Biochemist: A phenylalanine sits on a loop at this site on LppC, a putative bacterial lipoprotein. What does a 92-residue minibinder make of it?

The target sequence is: MKLTSRAFEEGESIPRKYTCQGEGVSPPLEISGVPADAKSLVLLLDDPDVPTFVRKEQMWDHWVVYDIPSSTTRVEEGDKLGTLGKNTSGNNCYEGPCPPDREHRYFFHLYALDTKLGFPEGETKQEVLDAMQGHILAQAELMGRYEKS

The starting binder is: NIIADRIFKAYDDGDFVELKKLLKGLTFRQIEEVIEILEKDAEDEDIRLSIEFLEFIKKLVKEEIIENGGKDPNDPKQLNKNLQVVLDNFHS

Structure prediction before any mutation:
């Protein structure tokens, strides 16, 4: 299974358009190689480079999406997909990269599940991860970087 | 001081929604007063980290004033206005 973006390559800078210094809409994504028996997809965006004085766990969750149709191959920028979970700011939406101190790494995690989760909107990343245990058929990752200019 | 205790608890719990709400209820001067109260227990590592966070917020507020063409980063009206902007937009 593979996750890519036509807006940036693995390890490259995320375009300003998709960040707090631009429109802040979600970037376009391409998905391929989803297992034929997959029933849903989960997409998570997080930042593990948060300074310890901001958050002890050093993690910020930017986008939590579950129950994405397993037939999904192309996500346009700003698309509504799946069911929206709660980000670290407490909102059920995409929150663009906004590193307060230095360049941070932003990881898009894609999971193919053998089930649908079936939750209403507003689940946290941890609640989604807990519910996925034992249901993961495949996973993929895309990393982009951002530093404020 | 009750508000300083609530700010530290929200910070220490990682409850950023509550932390942001509490800080938005304060003036820039009142955040400085919270730092002064917390400094009395600064031998505690978690207290030191909370002070470092609040000092970082103050730094961002002053940078925001300068970036928006402000001429006096110590003017209370500019400090309080830009504190709200910084807190509204703060994430990672």
């Amino acid at each position: 299974m593979k996750l890519t973006s036509r807006a940036f390559e693995e390890g490259e800078s995320i375009p300003r358009k998709y960040t707090c210094q631009g429109e802040g809409v979600s970037p376009p994504l391409e998905i391929s190689g989803v297992p034929a028996d997959a029933k849903s997809l989960v997409l998570l965006l997080d930042d593990p480079d948060v300074p310890t004085f901001v958050r002890k766990e050093q993690m910020w969750d930017h986008w939590v999406v579950y129950d994405i149709p397993s037939s999904t191959t192309r996500v346009e920028e700003g698309d509504k997909l799946g069911t929206l979970g709660k980000n670290t700011s407490g909102n059920n939406c995409y929150e663009g990269p906004c590193p307060p101190d230095r360049e941070h790494r932003y990881f898009f995690h894609l999971y193919a599940l053998d089930t649908k989760l079936g939750f209403p909107e507003g689940e946290t990343k941890q609640e989604v991860l807990d519910a996925m245990q034992g249901h993961i058929l495949a996973q993929a990752e895309l990393m982009g970087r951002y530093e404020k200019s | 001081n009750i508000i300083a205790d609530r700010i530290f608890k929200a910070y220490d719990d990682g409850d950023f929604v509550e932390l942001k709400k509490l800080l938005k209820g304060l003036t820039f001067r009142q955040i400085e007063e919270v730092i002064e109260i917390l400094e009395k227990d600064a031998e505690d590592e978690d207290i030191r980290l909370s002070i470092e966070f609040l000092e970082f917020i103050k730094k961002l507020v002053k940078e925001e004033i300068i970036e928006n063409g402000g001429k006096d980063p110590n003017d209370p009206k500019q400090l309080n206005k830009n504190l709200q902007v910084v807190l509204d937009n703060f994430h990672s």

Structural biologist: That is target Phe53, flanked by the binder's first and fourth helices. The binder's C-terminal tail lies beside target Trp60 and the loop carrying Cys98 and Pro100. Every structure and binding outcome here is a computed prediction, not a measurement.

Biochemist: Each mutant is compared with the incumbent, the best design so far. What does Ser92→His do at the end of the tail?

Structural biologist: It makes a poorer predicted binder. The serine side chain hydrogen-bonds to target Asp47 and His104. Histidine gives up those bonds, meets target Val50, Val54 and Pro100, and keeps the backbone links to Cys98 and Tyr106. Despite the added contact, a rigid, polar ring may fit awkwardly among these largely nonpolar neighbours.

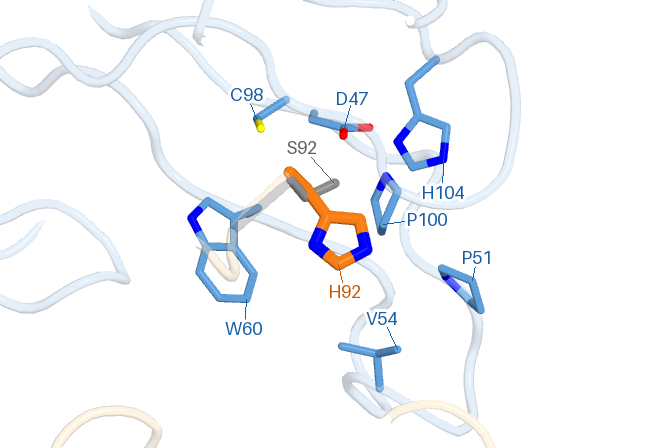
Ser92→His, with the old side chain gray, the new one orange and target residues blue, including Asp47, Trp60 and His104. Here and below, any dashes link polar atoms that lie close in one sampled model; the text follows the consensus of the predictions, so the two can differ.

Biochemist: And Asp46→Asn, in the fourth helix?

Structural biologist: Predicted binding is about the same, so the incumbent stays. The neutral amide loses aspartate's salt bridge to target Lys56 and only grazes it, while binder Asp12 gains a backbone hydrogen bond to that lysine. The bridge appears to contribute little.

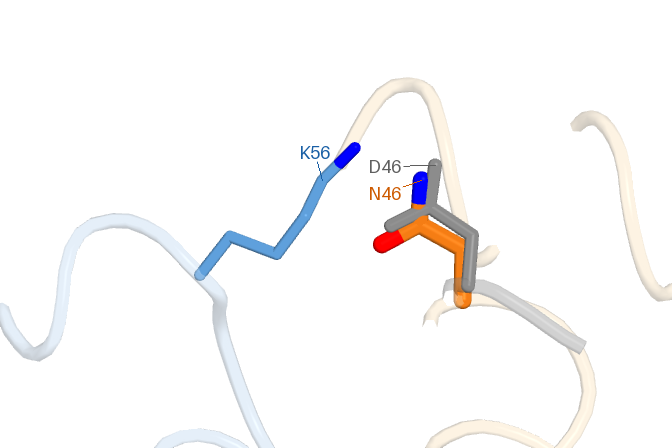
Asp46→Asn beside target Lys56.

Biochemist: What about Phe56→Trp, further along that helix?

Structural biologist: The mutant is a poorer predicted binder. Phenylalanine touches target Phe53, Pro100 and Asp101, and tryptophan trades Asp101 for Val54. New contacts appear elsewhere, but binder Phe90 loses its hold on target Val54 and Pro100, so the larger ring may be displacing a useful neighbour.

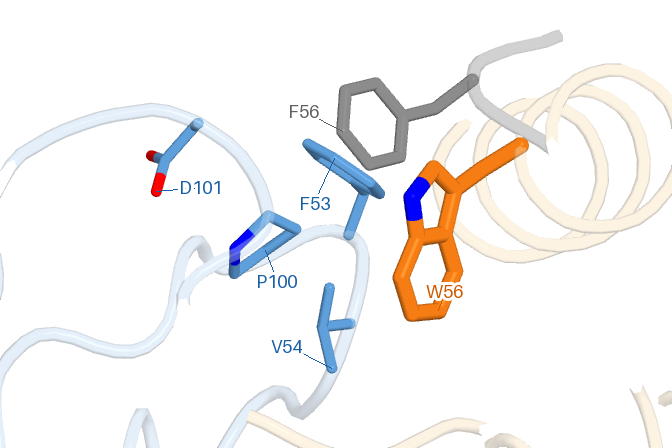
Phe56→Trp with target Phe53, Val54, Pro100 and Asp101.

Biochemist: How does Leu49→Ile fare in the same helix?

Structural biologist: This too is a poorer predicted binder. Both side chains rest against target Phe53, so the contacts don't explain it. Isoleucine branches closer to the backbone, which may suit the helix or the ring less well.

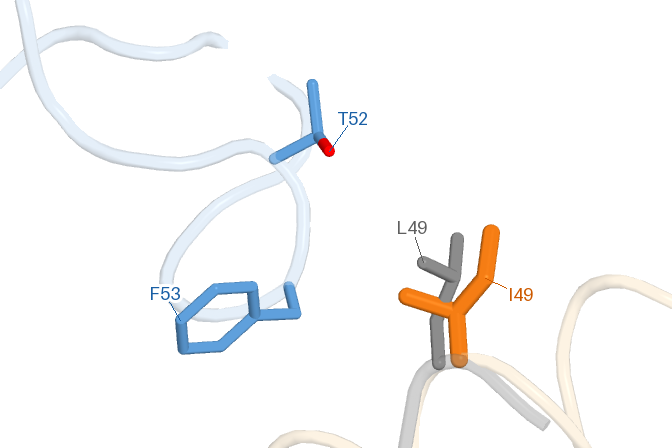
Leu49→Ile near target Thr52 and Phe53.

Biochemist: Suppose Phe16→Leu in the second helix, Glu52→Met in the fourth, and Phe90→Val and His91→Trp in the tail come together?

Structural biologist: The result is a far poorer predicted binder. Leu16 still meets target Trp60, and Met52 target Phe53. But the small Val90 hardly reaches target Val54 and Pro100. Trp91 keeps Trp60 while losing histidine's contacts with Glu95 and Cys98 and its hydrogen bond to the Gly96 backbone. Binder Ser92 also loses its bonds to target Asp47 and His104, and binder Gly14 its bond to Arg55. The tail seems unsettled, though no single substitution can be blamed.

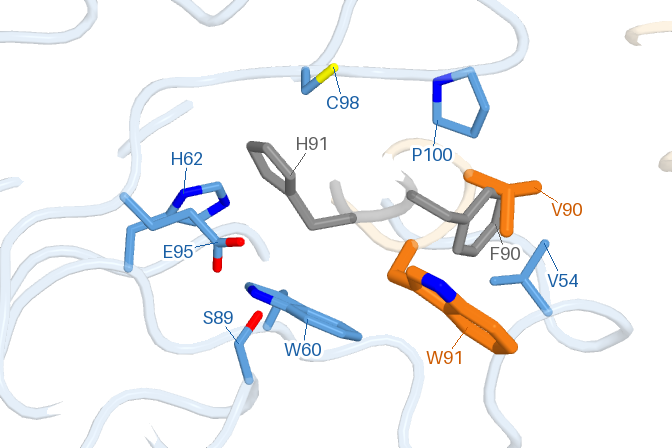
His91→Trp and Phe90→Val with target Val54, Trp60, Glu95, Cys98 and Pro100.

Biochemist: Back at the tail's tip, what of Ser92→Met?

Structural biologist: It is a better predicted binder and becomes the incumbent. Methionine lies against target Val50, Trp60 and Pro100 and retains the backbone bonds to Cys98 and Tyr106, while binder Leu60 now reaches Pro100. Like histidine, it sacrifices serine's side-chain bonds. The difference is probably that a flexible, nonpolar chain can mould itself to this pocket and repay that loss.

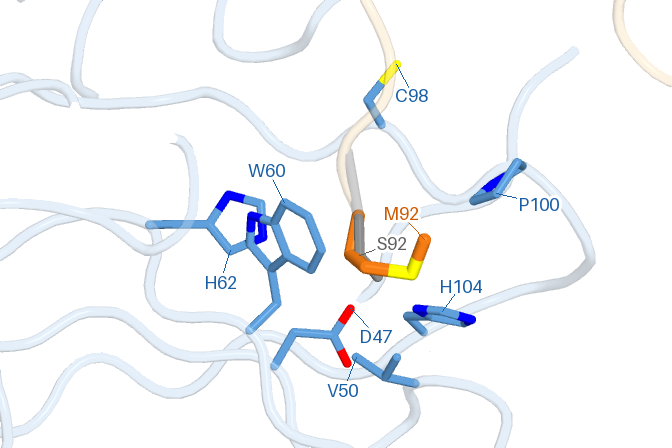
Ser92→Met amid target Asp47, Val50, Trp60, Cys98, Pro100 and His104.

Biochemist: With Met92 in place, what does Phe90→Ile do?

Structural biologist: That substitution alone gives a far poorer predicted binder. The phenyl ring leans on target Val54, whereas isoleucine loses it and merely brushes Trp60 and Ser89. Being hydrophobic is apparently not enough, and the ring's reach or flat shape seems to matter.

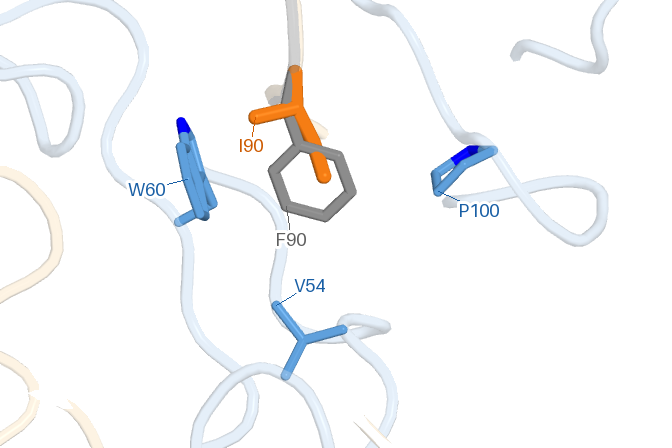
Phe90→Ile with target Val54, Trp60 and Pro100.

Biochemist: And Asp46→Val?

Structural biologist: The prediction hardly moves, and the incumbent stands. Valine makes no lasting target contact, and the salt bridges from binder positions 46 and 12 to target Lys56 both disappear. Such ion pairs may be worth little when water competes for the charges.

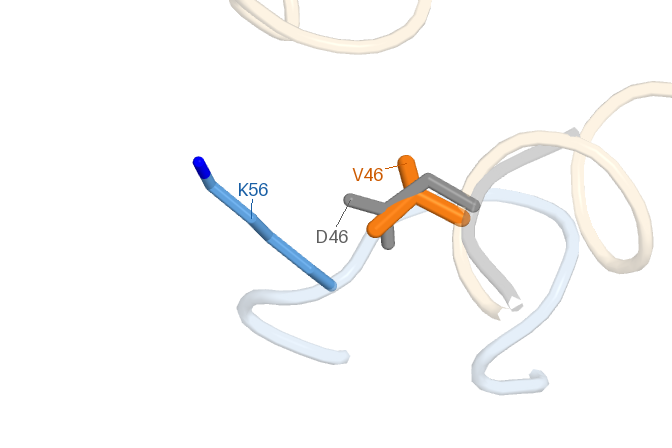
Asp46→Val next to target Lys56.

Biochemist: What happens with Asp12→Trp, in the first helix?

Structural biologist: It is neither a better nor a poorer predicted binder, so it is not kept. A backbone hydrogen bond to target Lys56 replaces the salt bridge, and binder Asp46 loses its bridge too. The large indole finds no packing partner on the target.

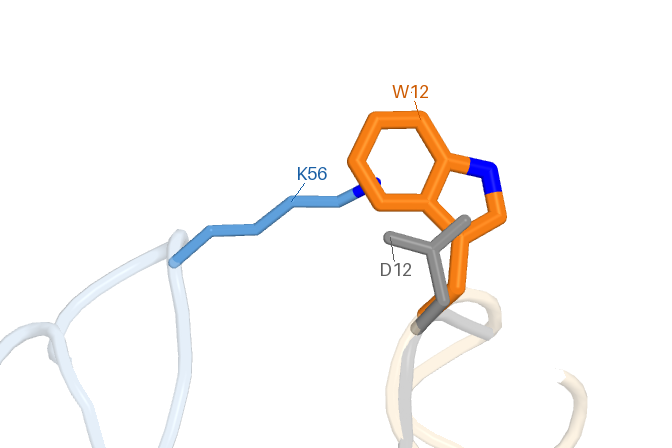
Asp12→Trp beside target Lys56.

Biochemist: How about Phe16→Ile, in the second helix?

Structural biologist: A better predicted binder emerges and takes over as incumbent. Phenylalanine touches target Val54, Arg55 and Trp60, while isoleucine keeps Trp60 and picks up Thr88. A compact, branched side chain may nestle more easily beside the indole. Leucine appeared here only with other substitutions, so it offers no clean comparison.

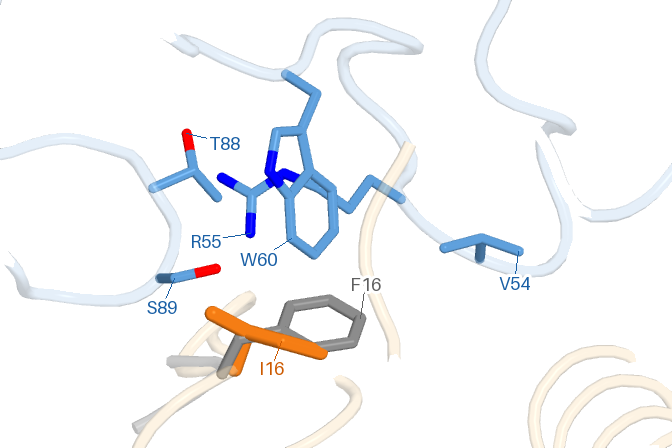
Phe16→Ile with target Val54, Arg55, Trp60 and Thr88.

Biochemist: And Glu52→Tyr, in the fourth helix?

Structural biologist: The incumbent holds, as this is a poorer predicted binder. Glutamate and tyrosine both lie against target Phe53, and the contacts leave the decline unexplained. Placing another aromatic ring beside that one does not automatically help.

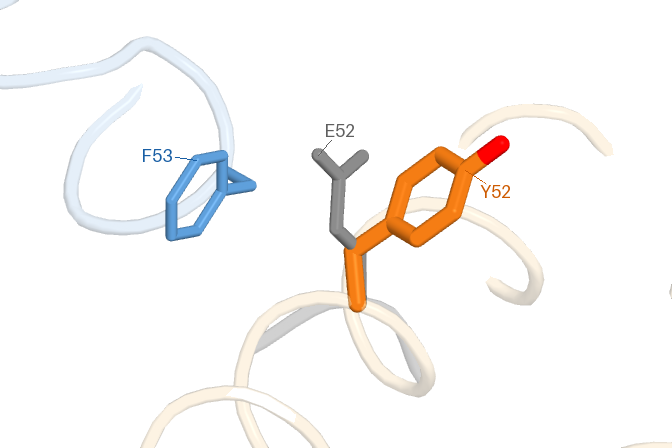
Glu52→Tyr alongside target Phe53.

Biochemist: What about Glu52→Gln with Asp72→Asn in a loop, Asn82→His in the fifth helix and His91→Val in the tail?

Structural biologist: Together they make a better predicted binder, and all are carried forward. Gln52 stays against target Phe53, and positions 72 and 82 have no persistent target contact before or after. Val91 keeps histidine's contacts with target Trp60, Glu95 and Cys98, without the hydrogen bond to Gly96. Binder Phe56 and Met92 both gain target Val54. The nonpolar core may be settling more snugly, but the credit cannot be divided among the substitutions.

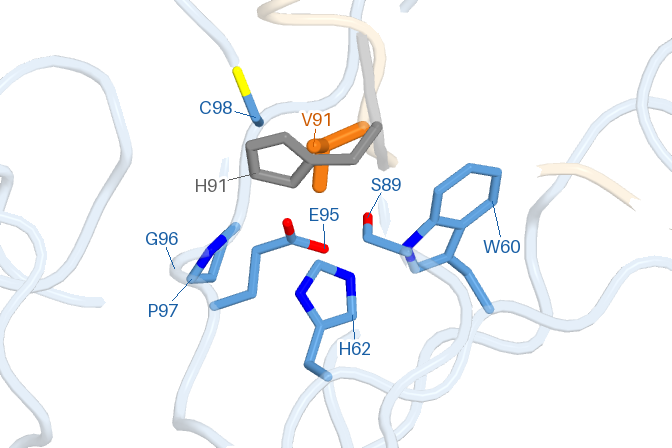
His91→Val with target Trp60, Glu95, Gly96 and Cys98.

Biochemist: Does Asn89→His, in the fifth helix, change anything?

Structural biologist: Predicted binding is essentially level, and asparagine stays. Either side chain only skims target Cys98, which suggests a position at the margin of the interface.

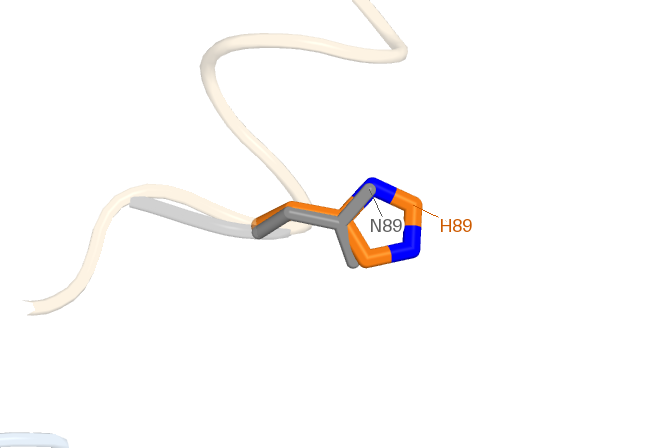
Asn89→His, with no target residue close enough to be drawn.

Biochemist: What does Asp46→Ser do?

Structural biologist: It ties with the incumbent as a predicted binder and is not adopted. The short, neutral serine gives up the bridge to target Lys56 and finds no other steady partner, again at no evident cost.

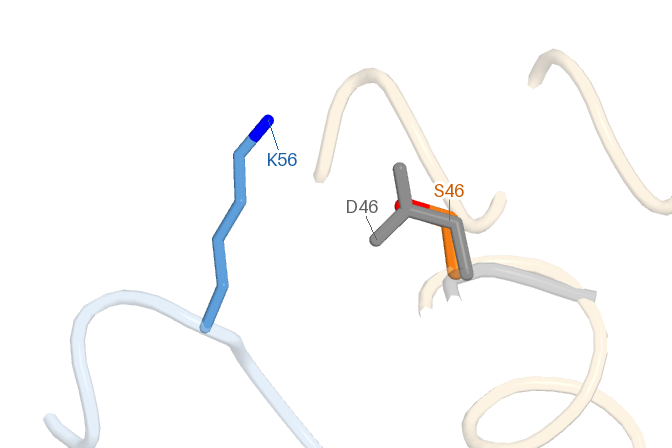
Asp46→Ser near target Lys56.

Biochemist: And reversing the charge, with Asp46→Lys?

Structural biologist: That also leaves predicted binding much as it is, so aspartate remains. The new lysine makes no stable target contact, and the bridges from binder positions 46 and 12 to target Lys56 are gone. Long, flexible side chains can presumably keep their like charges apart.

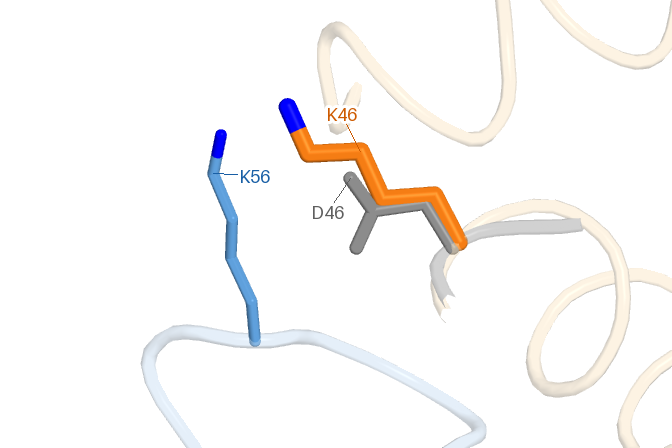
Asp46→Lys with target Lys56.

Biochemist: What about keeping the charge, with Asp46→Glu?

Structural biologist: There is no appreciable difference in predicted binding, and the incumbent is retained. Glutamate preserves the bridge to target Lys56, and binder Asp12 adds a backbone hydrogen bond there. Keeping, removing and reversing this charge all come out alike.

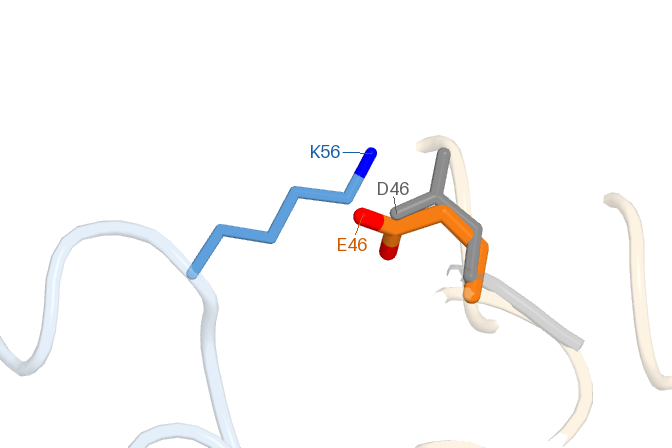
Asp46→Glu and target Lys56.

Biochemist: How do Gln52→Asp, Phe53→Trp, Phe56→Tyr and Leu60→Phe fare together in the binder's fourth helix?

Structural biologist: They yield a far poorer predicted binder. Asp52 still touches target Phe53, Trp53 still meets target Phe53 and Val54, and Phe60 stays on Pro100. Tyr56 keeps target Phe53 and Pro100 but loses Val54 and Asp101. Enlarging several neighbours may crowd a close-fitting surface, although their individual effects cannot be separated.

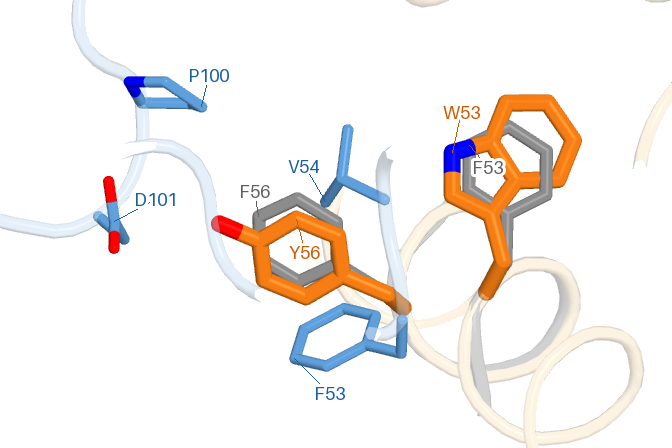
Phe56→Tyr and Phe53→Trp facing target Phe53, Val54, Pro100 and Asp101.

Biochemist: So which design is best overall?

Structural biologist: The one carrying Phe16→Ile, Glu52→Gln, Asp72→Asn, Asn82→His, His91→Val and Ser92→Met. It is a far better predicted binder than the start, and its interface is modelled with confidence.

Its sequence is: NIIADRIFKAYDDGDIVELKKLLKGLTFRQIEEVIEILEKDAEDEDIRLSIQFLEFIKKLVKEEIIENGGKNPNDPKQLNKHLQVVLDNFVM

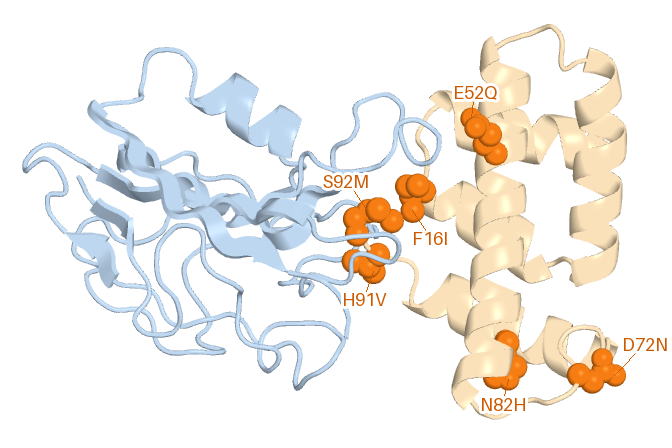
The whole final complex, with the target pale blue, the binder pale orange and the side chains that differ from the start as orange spheres.

Biochemist: What does this target want from a binder?

Structural biologist: The predictions favor closely fitted, mostly nonpolar packing over two adjoining patches. Around target Phe53, Val54 and Pro100, they favor leucine at binder position 49 and phenylalanine at 56, alongside the binder's Tyr11, Gln52, Phe53 and Leu60. Tyr11 also hydrogen-bonds to the target backbone. Around target Trp60, they favor compact isoleucine at 16, the phenyl ring at 90 and flexible methionine at 92, whose backbone bonds to target Cys98 and Tyr106. Valine suits 91, though its support, like that for Gln52, comes only from a combined mutant.

They disfavor isoleucine at 49 or 90, histidine at 92, tyrosine at 52 and tryptophan at 56, as well as enlarging several fourth-helix residues at once. Binder positions 12, 46 and 89 tolerate every substitution tried, so the predictions reward shape in the core far more than charge pairing with target Lys56.